Nanobody variants against an HD domain-containing protein

The target was an HD domain-containing protein from Bacteroidota: MEILQENHIAIWEEAKEFLTIRDNDVHTLHSYQLVKLLLDWHAEADREVCLLAIMLHDTGWSRIPEDKILKAFGPNNQYPELTRAHEVYGMEIALGLLEKHGYSKEFIAQVTAIIDGHDTTAEARSLEDSLVKDADKLWRYTPHGVATIGKWFEIEKAEVLDILDGHVLPKLLTPYGKWLAKSFLEVSYTELNASKLIKQ

The starting nanobody, numbered sequentially like the target, was: EVQLVESGGGVVQPGRSLRLSCAASGFEVFIRNLHWVRQAPGKGLEWIGNINAFGRIKYNPSLKSLVTISRDDSTNTLYLQMNSLRAEDTAIYYCARQAYIGGKFRLAYWGKGTLVTVSS

All structures and binding effects described here were predicted by a model, and none was measured in the laboratory.

The first variant, F54K, changed a CDR2 phenylalanine that lay against the target's P75, F153, I155 and I163. Introducing the lysine decreased the predicted affinity. The model could not place this variant reliably, but a charged amine is probably a poor substitute for a ring among such nonpolar neighbors.

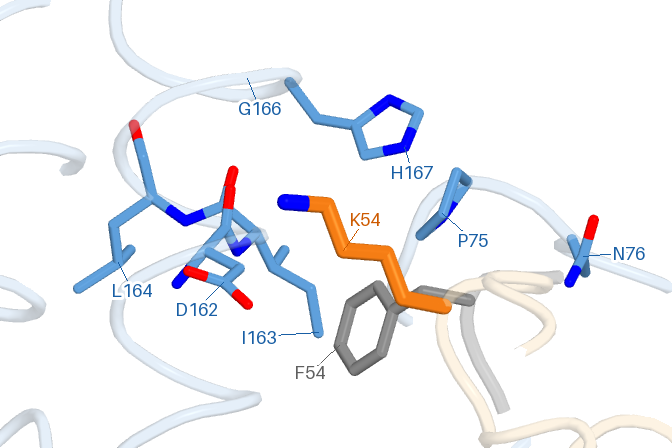
F54K laid onto the earlier design's pose, with the old side chain gray, the new one orange and target residues, including P75 and I163, blue. These views use one predicted model apiece and draw its polar contacts as dashes; only those that persist from model to model count as bonds in the text.

R56G removed a CDR2 side chain that touched the target's D162 and I163 and hydrogen-bonded to the D162 backbone. The mutation was roughly neutral for predicted binding and was not kept. Its pose was uncertain, though the result suggested that the arginine contributed little overall.

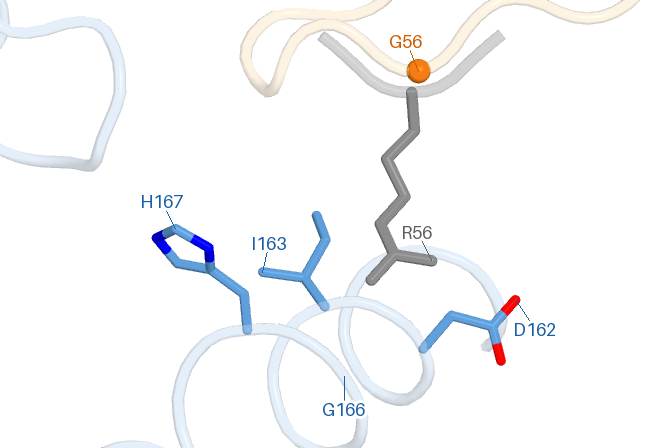
R56G beside the target's D162, I163 and H167.

In CDR1, I31Y replaced an isoleucine that rested against the target's K71. Bearing the tyrosine, the binder was predicted to bind less strongly than the starting design. No dependable pose emerged, so I can only suggest that the ring was too bulky for this spot.

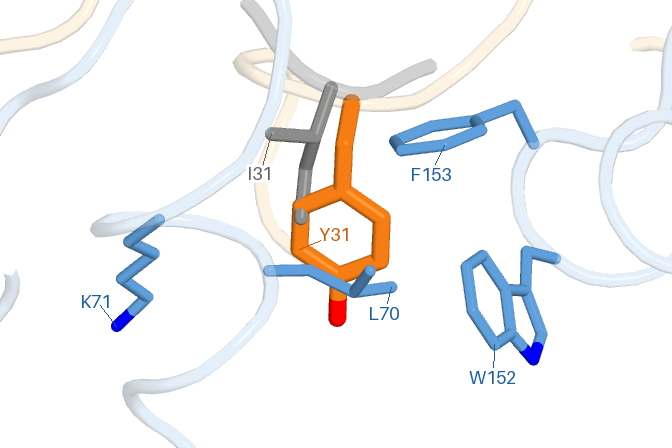
I31Y with the target's L70, K71, W152 and F153.

F54I exchanged the ring facing the target's P75, F153, I155 and I163 for a branched aliphatic side chain. This lowered the computed affinity. The new contacts were unresolved, but since isoleucine is also nonpolar, hydrophobicity alone seemed insufficient here.

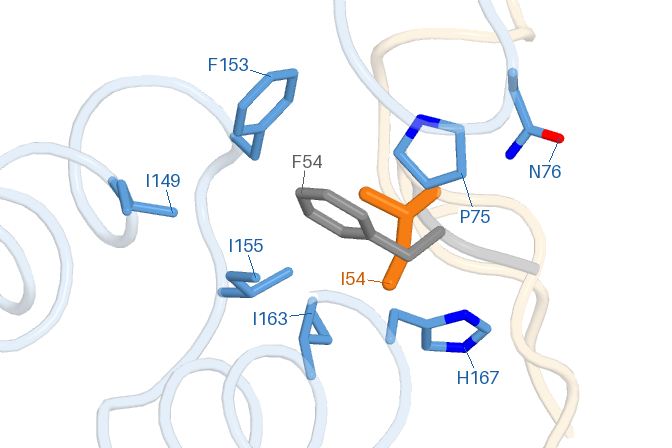
F54I among the target's P75, F153, I155 and I163.

I31E put an acid in place of the isoleucine touching the target's K71. The prediction was unfavorable. A nearby lysine might have offered a salt bridge, but there was no trustworthy pose to show one. Taken with the tyrosine result, this suggested that position 31 suited a compact nonpolar residue.

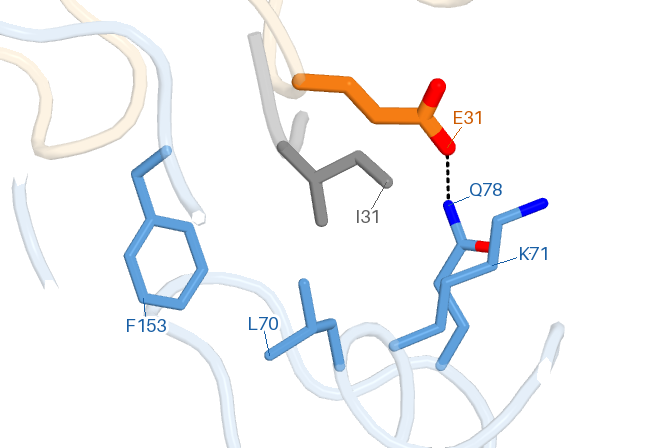
I31E near the target's L70, K71 and Q78.

In CDR3, R97Y replaced an arginine that formed a salt bridge with the target's E154. With this mutation, the binder was expected to bind more weakly. Its placement was unclear, but tyrosine cannot supply a positive charge, and losing the ion pair was the likely cost.

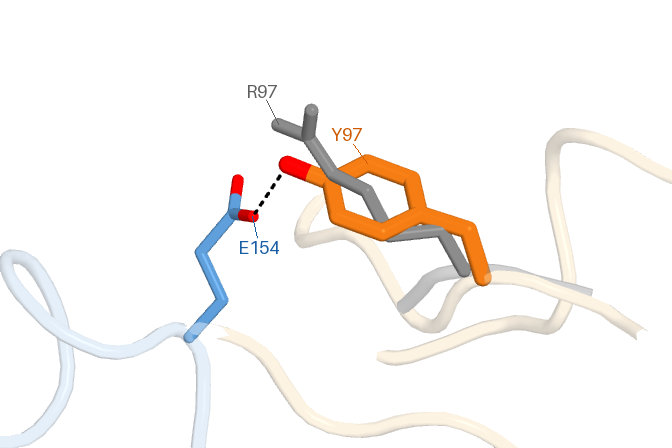
R97Y and the target's E154.

F54M put a flexible nonpolar side chain in place of the ring resting on the target's P75, F153, I155 and I163. Introducing methionine decreased the predicted affinity. The pose was too uncertain to read contacts from, but together with the lysine and isoleucine results, this suggested that the flat, rigid shape of the ring mattered.

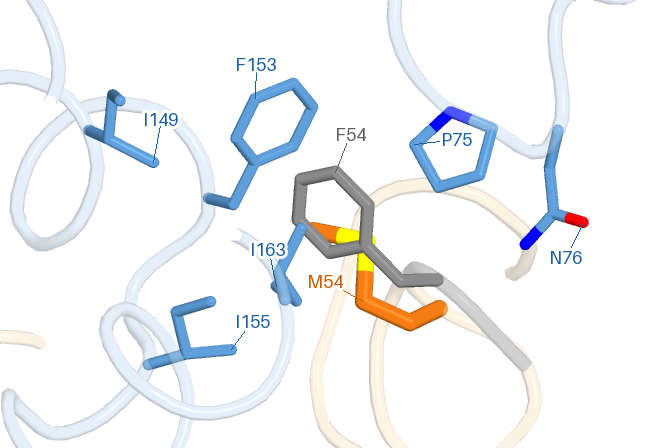
F54M among the target's P75, F153, I155 and I163.

F105R changed a CDR3 phenylalanine lying along the target's G150, E154, I155 and E156. The modelled effect on binding was unfavorable, and the pose was left in doubt. Despite the two glutamates, this stretch probably rewarded nonpolar contact at position 105 more than an added charge.

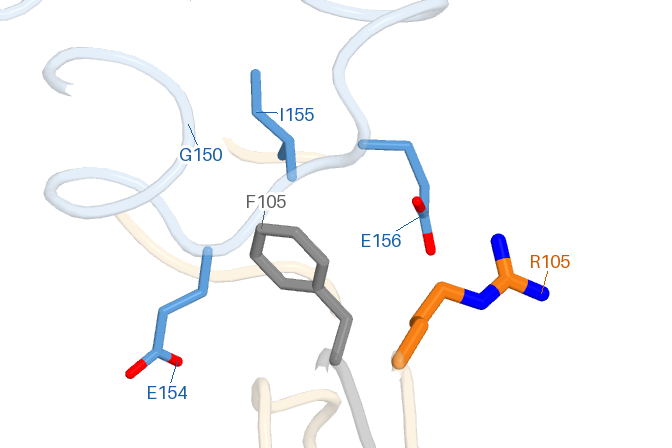
F105R alongside the target's G150, E154, I155 and E156.

R56E reversed the charge of the arginine that contacted the target's D162 and I163. Bearing glutamate, the binder was predicted to bind about as strongly as before, and the starting design remained the best so far. The geometry was unsettled, but similar results for arginine, glycine and glutamate argued that charge mattered little here.

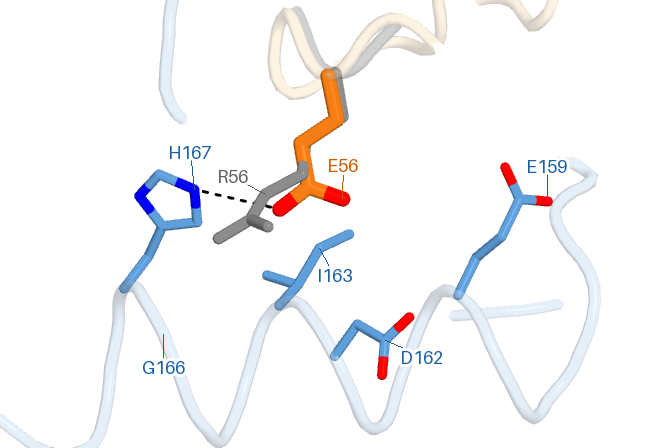
R56E near the target's E159, D162 and I163.

R56I placed a branched hydrocarbon at the same site, where the arginine touched the target's D162 and I163 and hydrogen-bonded to the D162 backbone. Introducing isoleucine increased the predicted affinity, and this became the best design so far. I56 lay against the target's I163 and H167, so the gain plausibly came from nonpolar contact that glycine and the charged residues supplied poorly.

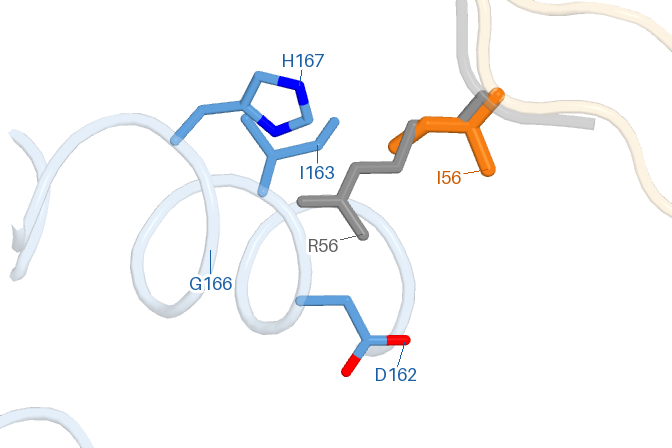
R56I with the target's D162, I163 and H167.

On that background, E28D/I56Y shortened the CDR1 glutamate that formed a salt bridge with the target's K71 and enlarged the isoleucine touching its I163 and H167. The pair sharply decreased the predicted affinity, and no reliable pose remained. Aspartate may have fallen short of the lysine, or tyrosine may have crowded its neighbors, but the two effects could not be separated.

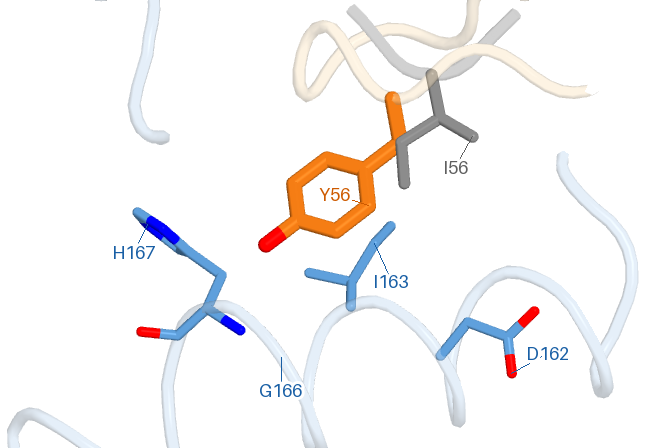
I56Y beside the target's D162, I163 and H167.

A53S/Y100R altered two loops. In CDR2, A53 touched the target's F153 and made a backbone hydrogen bond to N76, while in CDR3, Y100 leaned on the target's K151 and made a backbone hydrogen bond to E154. The combination was computed to be unfavorable. Without a credible pose, a hydroxyl beside F153 and a positive charge beside K151 both remained possible causes.

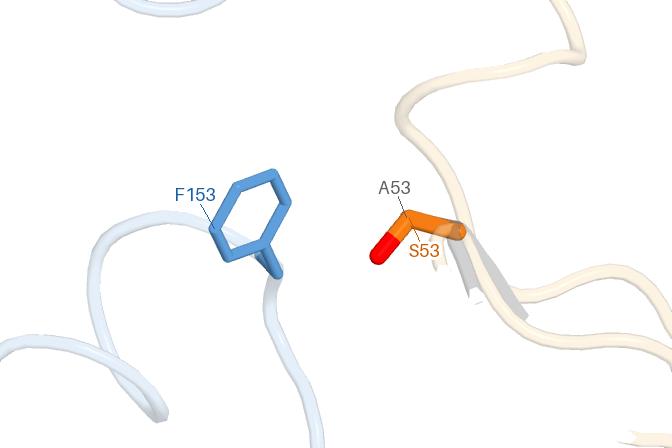
A53S and the target's F153.

F54W enlarged the ring that sat against the target's P75, F153, I155 and I163. Carrying tryptophan along with I56, the binder was predicted to bind more tightly, and the mutation was kept. W54 retained those partners and also reached the target's H167. Elsewhere, the binder's R32 gained packing against E154 and its framework D73 hydrogen-bonded to N76, while its F30 lost contact with N76, I56 with I163, and Y100 its backbone bond to E154. Since lysine, isoleucine and methionine had all fared worse than phenylalanine, the patch appeared to prefer a broad aromatic surface.

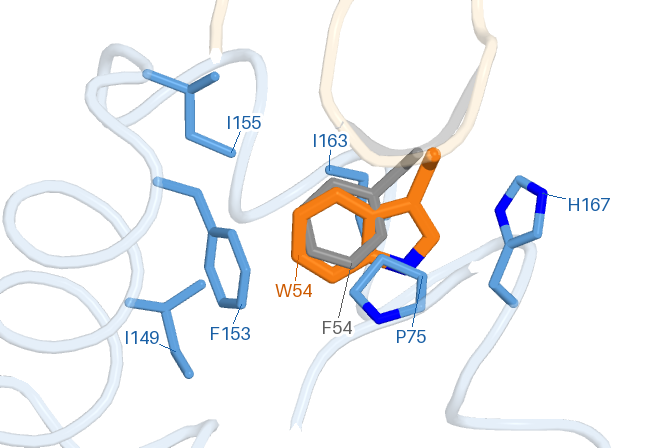
F54W among the target's P75, F153, I155, I163 and H167.

Q98Y/F105L changed two CDR3 residues: Q98, which hydrogen-bonded to the backbone of the target's E154, and F105, which covered the target's G150 and E154 through E156. Introducing both increased the predicted affinity, making this the best design so far. Y98 lay against the target's E156 and hydrogen-bonded to it, while L105 kept the phenylalanine's contacts except G150. The tyrosine may have added a useful interaction while leucine preserved the nonpolar contact, but neither mutation was tested alone.

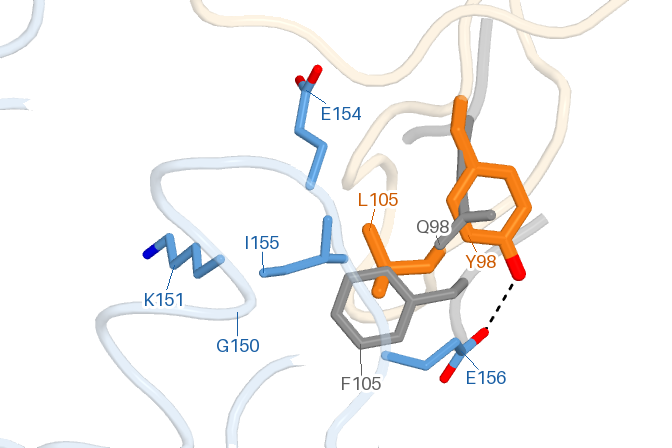
Q98Y/F105L with the target's G150, E154, I155 and E156.

E28S/N52Y came next. By then the binder's E28 both paired with the target's K71 and hydrogen-bonded to Y79, and N52 in CDR2 hydrogen-bonded to the target's E159. The predicted effect was unfavorable. S28 only grazed K71, and Y52 contacted I155, E159 and I163 without the hydrogen bond. Nearby contacts shifted too: the binder's I56 traded H167 for I163, and D73 lost its bond to N76. The added packing apparently did not repay the lost polar interactions, although either mutation could have been responsible.

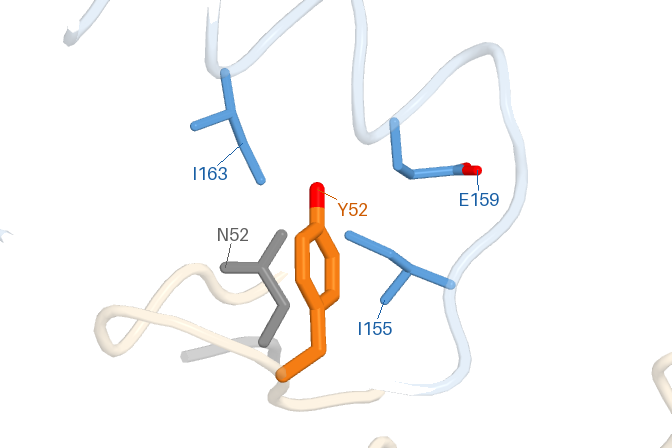
N52Y near the target's I155, E159 and I163.

N33V replaced a CDR1 asparagine that, in the best design so far, touched the target's I155 and hydrogen-bonded to the E154 backbone. Bearing valine, the binder was expected to bind less strongly. V33 made only glancing contact with the target's F153, E154 and I155, while the binder's Y98 shifted from E156 to E154 and I56 lost H167. The amide probably helped hold the neighboring loops in register, which a side chain unable to hydrogen-bond could not do.

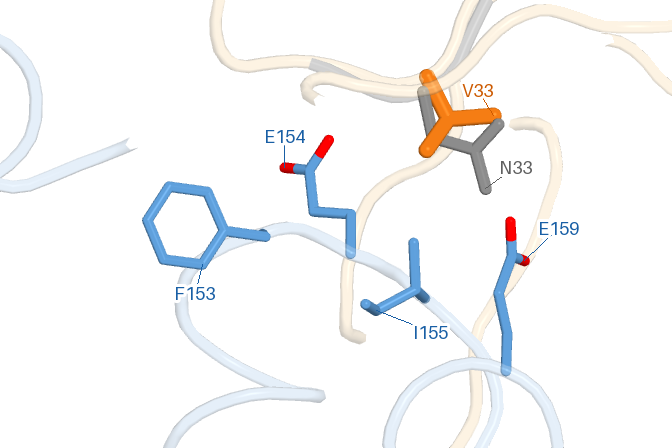
N33V beside the target's F153, E154 and I155.

The best design overall carried F54W/R56I/Q98Y/F105L. It ranked far above the start in the predictions, and its interface was modelled with moderate confidence. Its sequence was: EVQLVESGGGVVQPGRSLRLSCAASGFEVFIRNLHWVRQAPGKGLEWIGNINAWGIIKYNPSLKSLVTISRDDSTNTLYLQMNSLRAEDTAIYYCARYAYIGGKLRLAYWGKGTLVTVSS

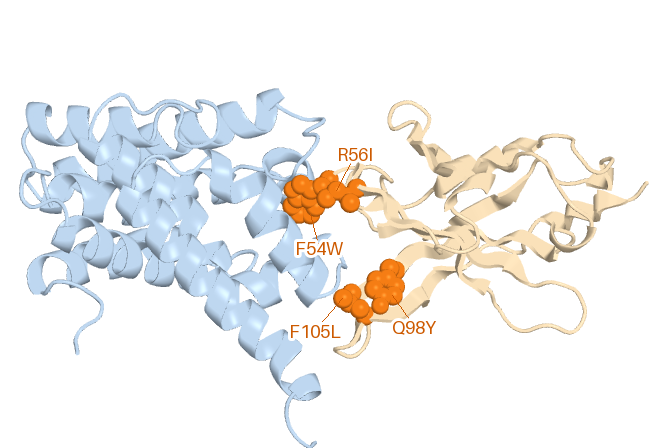
The whole final complex, with the target pale blue, the binder pale orange and the side chains that differ from the start as orange spheres.

Against this target, the predictions favored a large aromatic residue at binder position 54, preferably tryptophan, facing the target's P75, F153, I155, I163 and H167. They favored isoleucine at 56 near H167 and at 31 against L70 and K71. Along the target's E154 to E156 stretch, they preferred tyrosine at 98 together with leucine at 105. Around these contacts, they supported keeping the binder's R97 for its salt bridge to E154 and N33 for its bond to that residue's backbone. The case for keeping E28 opposite K71 and N52 opposite E159 rested only on paired mutations.

The predictions argued against nonaromatic residues at 54, tyrosine or glutamate at 31, arginine at 105, and trading well-placed polar side chains for bulk or hydrophobicity. A charge on the target was not by itself a reason to put the opposite charge on the binder, especially where a nonpolar side chain already fitted.